# Side-chain swaps in an antibody Fv against NifW

The target is the nitrogenase-stabilizing/protective protein NifW from Xanthobacter.

Target sequence: MSVVDKLKSLHSAEEFFELLQVEYQPEVLQVLRLHILRRMGQYLVSAEFEGMSEDEIFTAAQSMLSQAYEDFIKSNPMAERVFKVLKEHDPSRPAAPGPKPSFVSLTTLKTGS

Starting Fv, numbered sequentially along each chain: VH: QVQLQESGPGLVKPSETLSLTCTVSGFLDKNDNWHWVRQAPGKGLEWLGVIINGIIRDYNTPFTSRLTISVDTSKNQFSLKLSSVTAADTAVYYCAREPDVAFDHWGQGTLVTVSS VL: EIVLTQSPDFQSVTPKEKVTITCRASQSVLYLLHWYQQKPDQSPKLLIKHATESVSGIPSRFSGSGSGTDFTLTINSLEAEDAATYYCQQSLYSPITFGQGTKLEIK

All structures and changes in binding described here are computed predictions, and none has been checked by experiment.

## 1. VH position 56 and VL position 31

The first variant combines I to L at position 56 of VH with Y to D at position 31 of VL, and it ranks higher than the starting design. In CDR-H2, leucine meets the same hydrophobic patch as isoleucine, formed by target F16, L37, M40 and L44. In CDR-L1, the tyrosine rests against target F83, whereas the aspartate finds no lasting partner.

The pose shifts, so that VH Y59 gains a main-chain hydrogen bond with the backbone of target H11, while the backbone of VH D100 loses its bond to target R38. This comparison cannot divide the credit between the swaps. Both go into the working design.

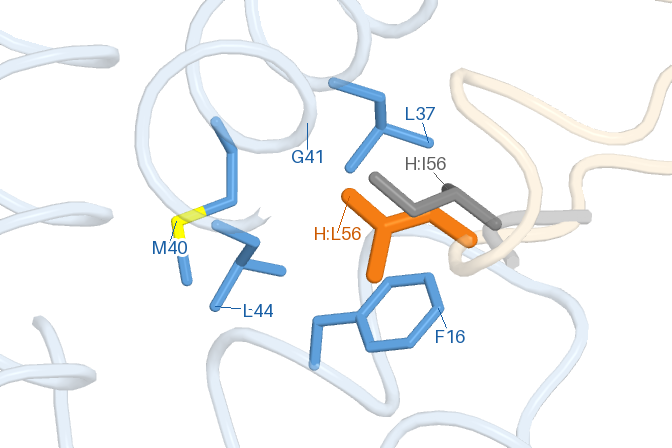
I to L at VH position 56, with the old side chain in gray, the new one in orange, and target F16, L37, M40 and L44 in blue. In every panel, a dashed line is a polar contact in that particular model; a bond that most other predictions lack is treated as absent in the text.

## 2. VL position 91

With S to A at position 91 of VL, predicted affinity rises. The serine, in CDR-L3, has no stable contact with NifW, and the alanine only grazes target H35. So light a touch hardly explains the gain, although removing a hydroxyl could help if it is poorly satisfied in this spot. The alanine is kept.

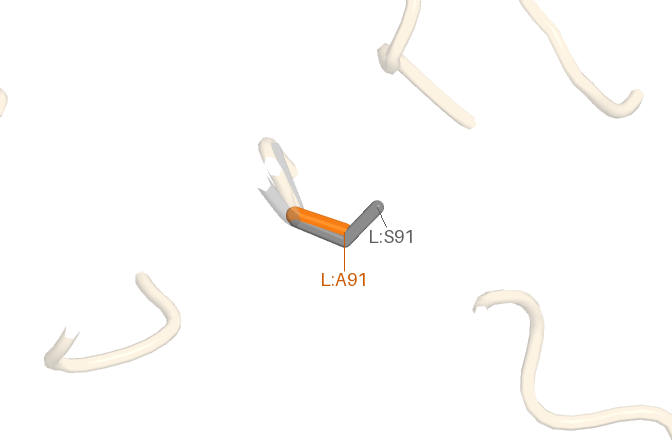
S to A at VL position 91, with the old binder laid onto the new pose and no target residue near enough to draw.

## 3. VH position 101

Swapping V to L at position 101 of VH leaves the ranking about where it is. Valine at this CDR-H3 site just reaches target R38, and the longer leucine settles against both R38 and H35 of the target. The added contact brings no evident benefit, so the working design retains valine.

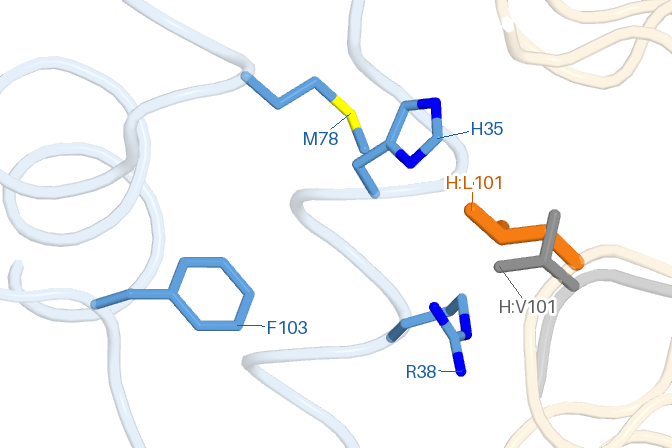
V to L at VH position 101, beside target H35, R38, M78 and F103.

## 4. VH position 56

This variant makes the reverse swap, L to I at position 56 of VH, and ranks worse. Either isomer touches target F16, L37, M40 and L44, so the difference probably lies in shape. Isoleucine branches next to the backbone, while leucine branches a carbon farther out and may fit the patch more comfortably. Because nothing else changes, the preference can be assigned to leucine itself, which stays.

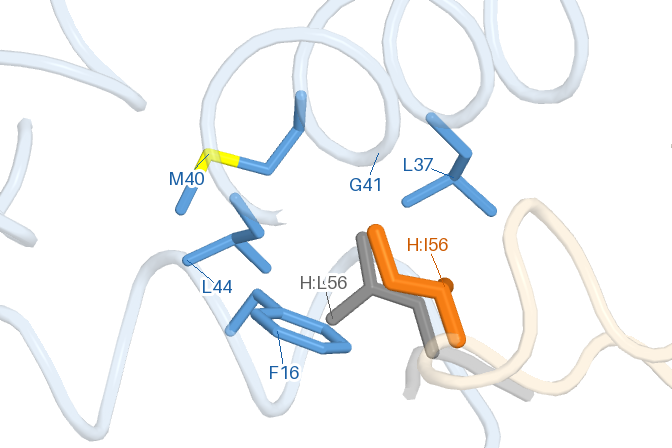
L to I at VH position 56, among target F16, L37, M40 and L44.

## 5. VH position 55

After I to E at position 55 of VH, the modelled interface deteriorates sharply. The isoleucine lies against target L44, at the edge of the patch that holds VH L56. With glutamate, the Fv cannot be placed reliably on NifW, leaving no new contacts to interpret. A reasonable inference is that a carboxylate, which is costly to strip of water, suits this nonpolar surface badly. The swap is dropped.

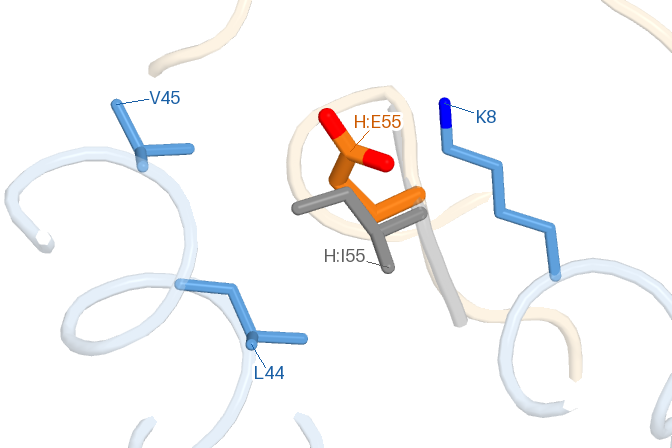
I to E at VH position 55, with target K8, L44 and V45.

## 6. VH positions 57 and 58

Two VH swaps come together, R to K at position 57 and D to E at position 58, and the variant is predicted to bind more tightly. Lysine does what arginine does, hydrogen bonding to the backbone of target K8 and leaning on target H11. Glutamate preserves the salt bridge with target R33 and the contact with L34, gives up target L37, and adds a hydrogen bond to the backbone of target A13. Nearby, VH I55 picks up target K8.

Both charges are conserved, and the longer reach of glutamate is a plausible source of the gain, though neither swap is isolated. The working design takes both.

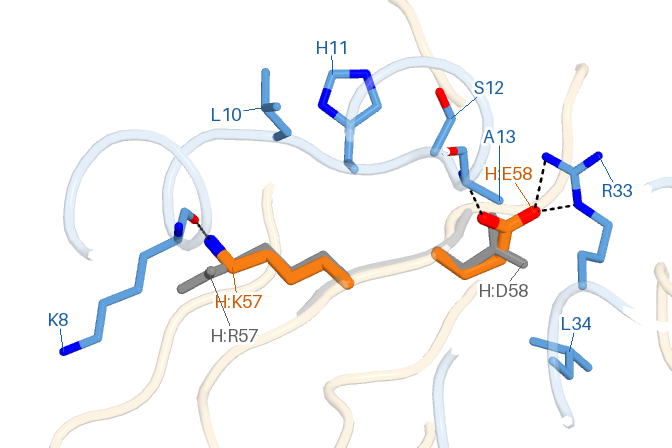
R to K at VH position 57 and D to E at VH position 58, with the old binder laid onto the new pose, near target K8, H11, A13, R33 and L34.

## 7. VH position 33 and VL position 30

Pairing N to G at position 33 of VH with L to D at position 30 of VL gives a variant that ranks lower. VH position 33 only brushes target R38 with either residue. The VL swap exchanges nonpolar contact with target M78 for a salt bridge to target R81.

Elsewhere, the backbone of VH N31 gains a hydrogen bond to target R38. VH N53 moves its hydrogen bond from the backbone of target Q42 to that of G41, and its packing from target G41 and V45 to L44. A looser CDR-H1 or the loss of the leucine could each be responsible. Neither swap is carried forward.

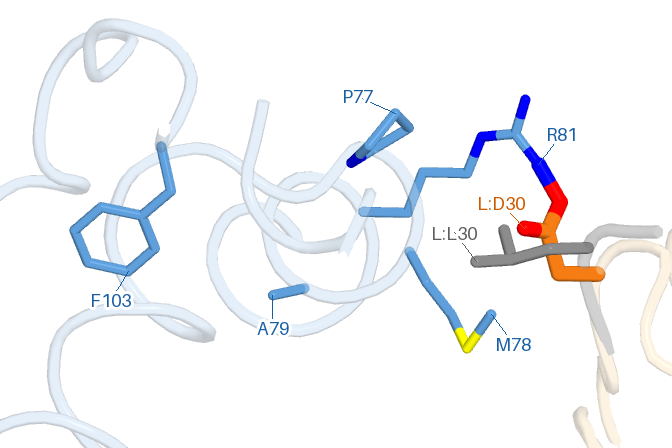
L to D at VL position 30, near target M78, A79 and R81.

## 8. VH position 57

Predicted affinity falls steeply with K to D at position 57 of VH. Aspartate still touches target H11 and even hydrogen bonds to it, but the lysine's bond to the backbone of target K8 is gone. A short carboxylate cannot donate to a backbone carbonyl as a long amine can. The disturbance seems to spread along CDR-H2, since VH I55 leaves target K8 and VH Y59 loses its main-chain bond with target H11. Lysine remains.

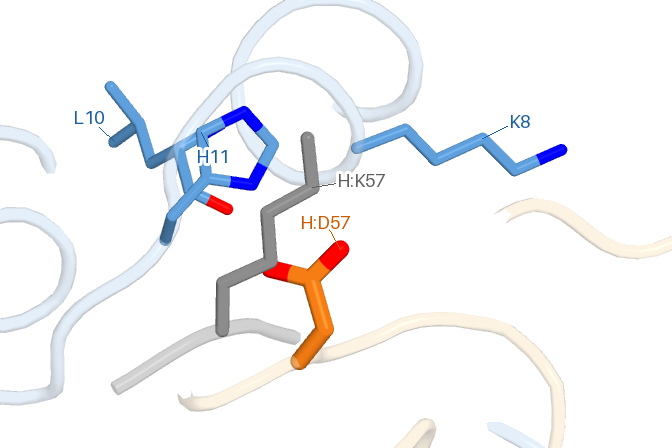
K to D at VH position 57, with target K8, L10 and H11.

## 9. VH positions 57 and 58

Here VH carries K to Q at position 57 and E to Y at position 58, and the variant ranks far worse. Glutamine keeps the bond to the backbone of target K8 but loses target H11. Tyrosine spreads over target S12, R33, L34 and L37, without the salt bridge to R33 or the bond to the A13 backbone.

Their neighbours suffer too: VH I55 parts from target K8, VH L56 from target L37, and VH Y59 loses its backbone pairing with target H11. The K8 hydrogen bond is evidently not enough, but the effects of lost charges and added bulk cannot be separated. Both swaps are discarded.

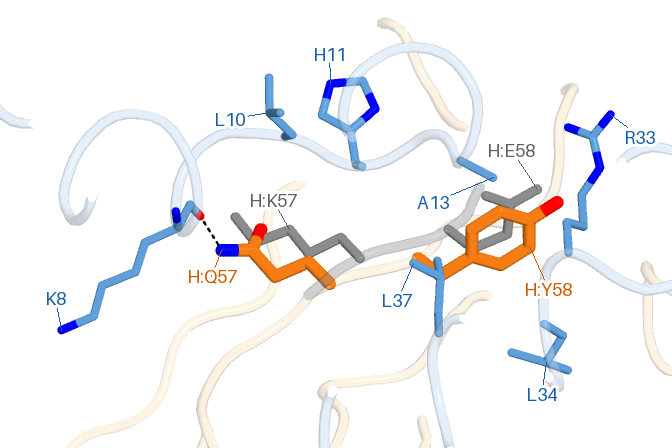
K to Q at VH position 57 and E to Y at VH position 58, with target K8, H11, A13, R33, L34 and L37.

## 10. VH position 56 and VL position 30

With L to V at position 56 of VH and L to P at position 30 of VL, the Fv is predicted to bind much more weakly. Valine still meets target F16 and L37 but falls short of M40 and L44, and VH I55 loses target K8. Proline contacts target A79 where the VL leucine contacts M78. An underfilled hydrophobic patch is a likely cause, though proline may also constrain CDR-L1 unfavorably. Both leucines stay.

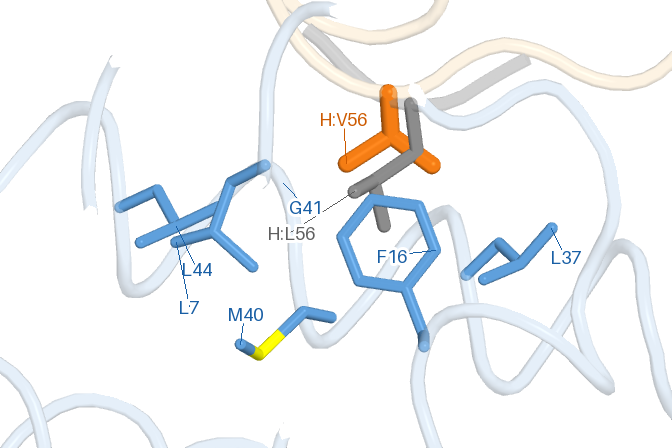
L to V at VH position 56, with target F16, L37, M40 and L44.

## 11. VH position 30 and VL position 93

The swaps K to V at position 30 of VH and Y to A at position 93 of VL leave predicted affinity essentially unchanged. In CDR-H1, valine sits against target V45, which the lysine only skims. In CDR-L3, alanine gives up most of the tyrosine's contact with target V31. A gain and a loss may cancel, or neither contact may matter much. The working design is unaltered.

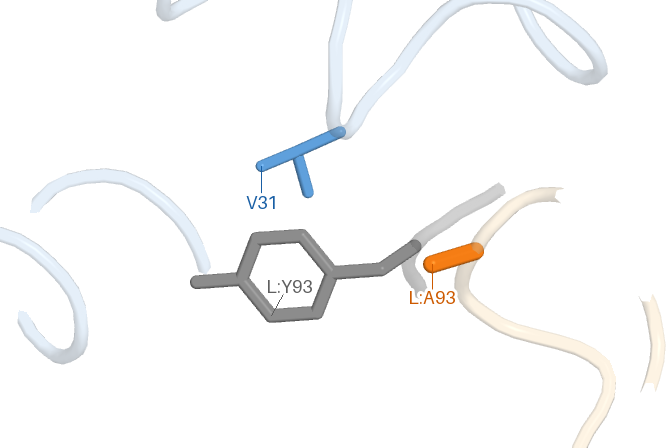
Y to A at VL position 93, next to target V31.

## 12. VH position 53 and VL position 32

When N to Y at position 53 of VH accompanies L to R at position 32 of VL, the modelled interface deteriorates. The asparagine touches target G41 and V45 and hydrogen bonds to the Q42 backbone. Tyrosine covers target R38, G41, Q42 and V45, bonding to the Q42 side chain instead.

In VL, a leucine that scarcely reaches target H35 becomes an arginine that contacts target M78 and comes close to R81. The backbone of VL L92 also loses its bond to target H35. Repulsion between the arginines may outweigh the extra packing, but the tyrosine could share the blame. Neither is kept.

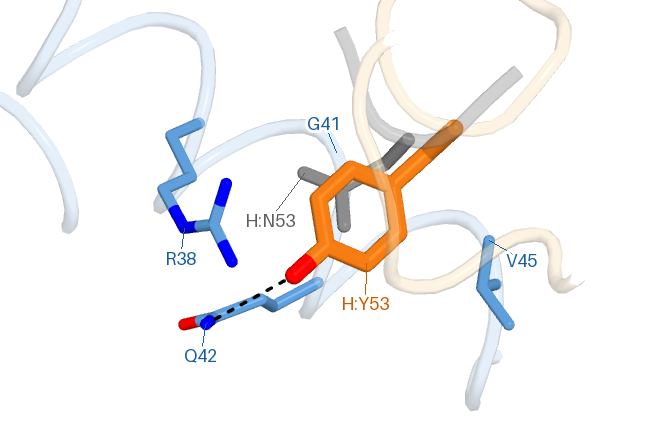
N to Y at VH position 53, with target R38, G41, Q42 and V45.

## 13. VH position 56

The variant with L to Y at position 56 of VH ranks far lower. Tyrosine retains target F16 and L37 but abandons M40 and L44 for S12 and A13, hydrogen bonding to the A13 backbone. The long, polar-tipped ring apparently cannot sit where leucine does.

Around it, VH I52 loses target L37, VH N53 its bond to target Q42, and VH K57 its contact with target H11. A new salt bridge from VL D31 to target R81 and contact between VL L92 and target V31 do not compensate. Leucine is retained.

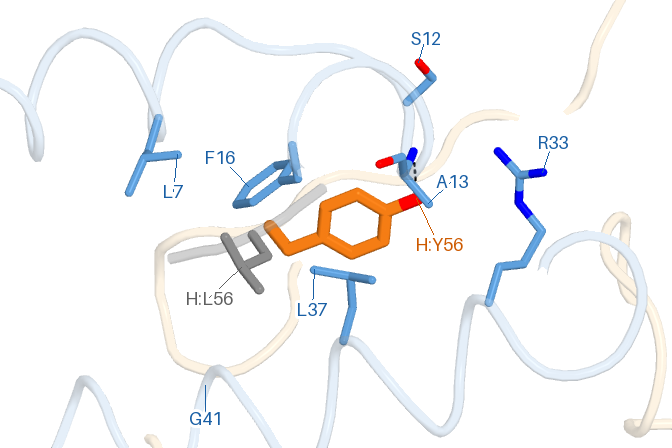
L to Y at VH position 56, with target S12, A13, F16 and L37.

## 14. VH position 56 and VL position 31

Two starting residues return, through L to I at position 56 of VH and D to Y at position 31 of VL, and predicted affinity falls a long way. Isoleucine touches the same target residues as leucine, although VH I55 slips off target K8. Neither residue at VL position 31 holds a steady contact with NifW.

The loss is larger than for isoleucine alone in variant 4, which hints that VL D31 contributes. However, the working design has changed since then, and the contacts offer no mechanism. Both reversions are dropped.

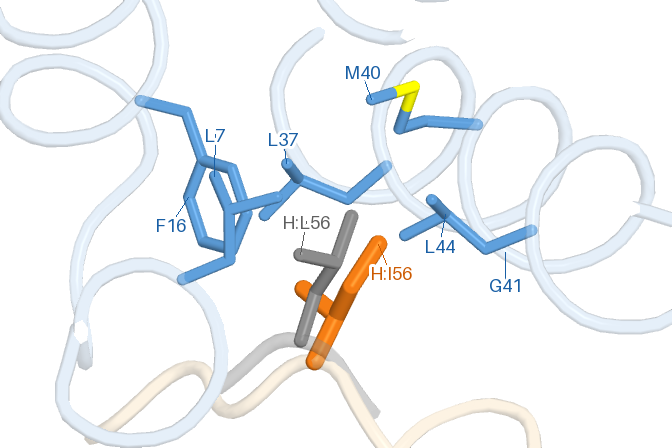
L to I at VH position 56, with target L7, F16, L37, M40 and L44.

## 15. VL position 96

Changing I to R at position 96 of VL yields an Fv predicted to bind more weakly. Both side chains reach from CDR-L3 to target L34, but arginine brings a positive charge close to target R38, which probably accounts for the penalty. VH E58 gains contact with target L37 and the VH D100 backbone bonds to target R38, while VH I55 loses target K8. Isoleucine stays in the working design.

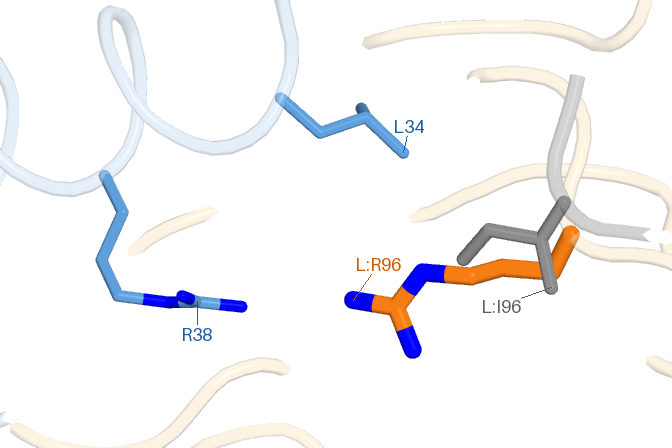
I to R at VL position 96, beside target L34 and R38.

## 16. VH position 33

With N to D at position 33 of VH, the variant ranks worse. The asparagine makes only glancing contact with target R38, whereas aspartate forms a salt bridge with it, and VH I55 comes away from target K8. These contacts do not readily explain the result. Target R38 already pairs with VH E98 in the starting design, so another carboxylate may cost more in desolvation than it returns. The swap is not adopted.

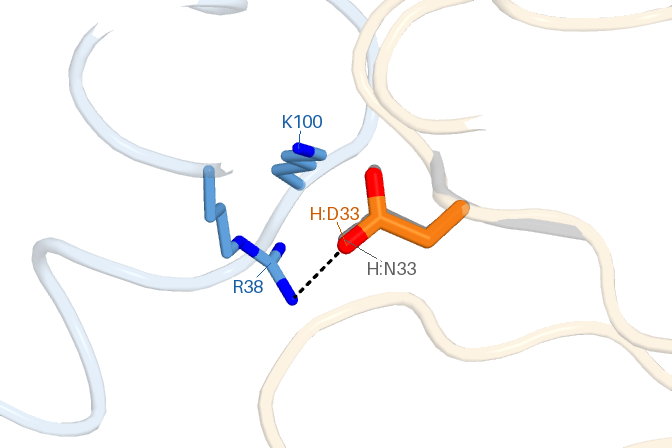
N to D at VH position 33, with the old binder laid onto the new pose, near target R38 and K100.

## 17. VL position 92

The swap L to F at position 92 of VL improves the modelled interface. The backbone of this CDR-L3 residue hydrogen bonds to target H35 in both designs, but phenylalanine also lies against the histidine, and the pose shifts. A flat aromatic ring is a good partner for an imidazole, so the gain plausibly comes from adding packing while preserving the hydrogen bond. Phenylalanine joins the working design.

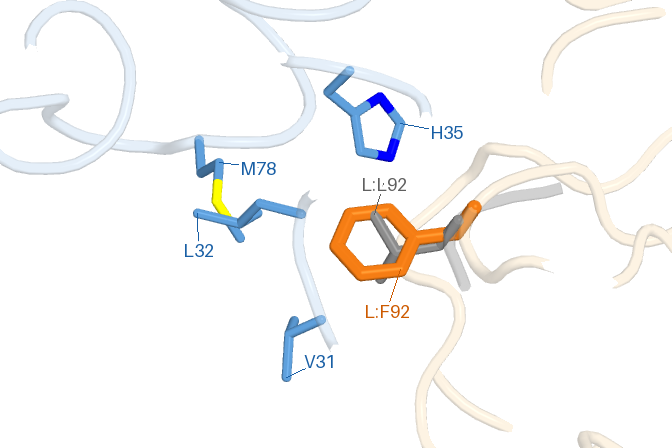
L to F at VL position 92, with target V31, L32, H35 and M78.

## 18. VH position 30

A variant with K to R at position 30 of VH ranks about level with the working design. Lysine now rests on target V45, and arginine does the same. The pose moves and VH N53 loses its contact with target V45. Either long, basic side chain seems to serve here, and lysine is left in place.

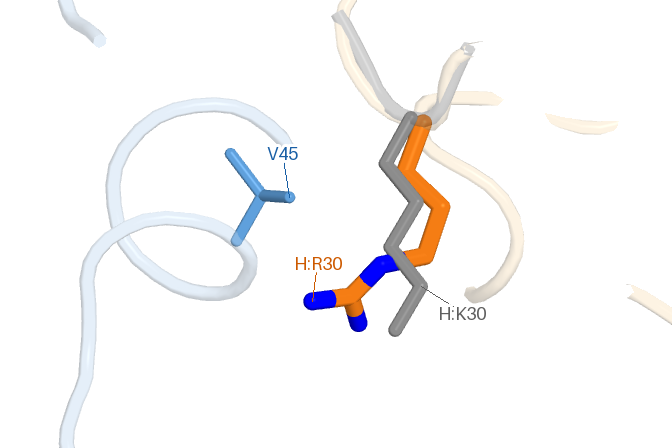
K to R at VH position 30, with the old binder laid onto the new pose, beside target V45.

## The resulting design

The best design overall is variant 17, which ranks far higher than the start and has a confidently predicted interface. It differs from the start by L56, K57 and E58 in VH and by D31, A91 and F92 in VL.

Final sequence: VH: QVQLQESGPGLVKPSETLSLTCTVSGFLDKNDNWHWVRQAPGKGLEWLGVIINGILKEYNTPFTSRLTISVDTSKNQFSLKLSSVTAADTAVYYCAREPDVAFDHWGQGTLVTVSS VL: EIVLTQSPDFQSVTPKEKVTITCRASQSVLDLLHWYQQKPDQSPKLLIKHATESVSGIPSRFSGSGSGTDFTLTINSLEAEDAATYYCQQAFYSPITFGQGTKLEIK

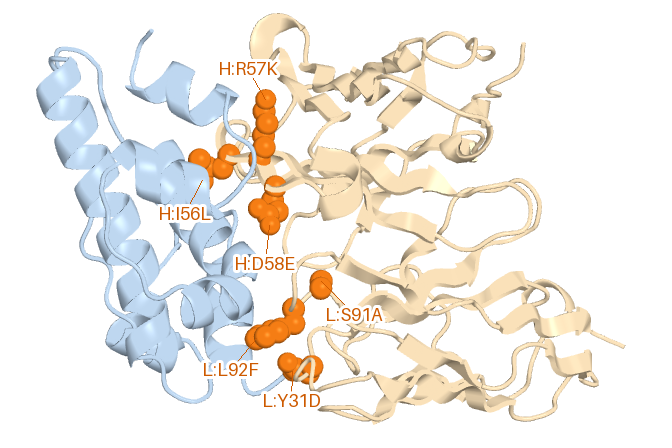
The whole final complex, with NifW in pale blue, the Fv in pale orange, and the side chains that differ from the start as orange spheres.

## What NifW wants from a binder

The predictions favor an interface built around CDR-H2. At VH position 56 they prefer leucine against target F16, L37, M40 and L44. Isoleucine and tyrosine each rank lower, as does a pair of swaps that includes valine. Next door, they favor a nonpolar VH I55 over glutamate by a wide margin.

The polar stretch of that loop does best with VH K57 and E58 together: a long donor for the backbone of target K8, and an acid for target R33. VH Y59 pairs with the backbone of target H11, and VH N53 bonds to that of target Q42. From CDR-H3, VH E98 supplies a counter-charge for target R38.

In VL, the predictions favor an aromatic F92 against target H35, a small A91, and an uncharged, aliphatic I96 on target L34. The case for VL D31 is indirect. VH positions 30 and 101 appear tolerant of the swaps tried.

The predictions argue against acids at VH positions 33, 55 and 57, and against positive charge near target R38 or, less certainly, target R81. Several variants gain a salt bridge or broader contact and still rank lower, so additions look most promising when they leave the fit of CDR-H2 intact.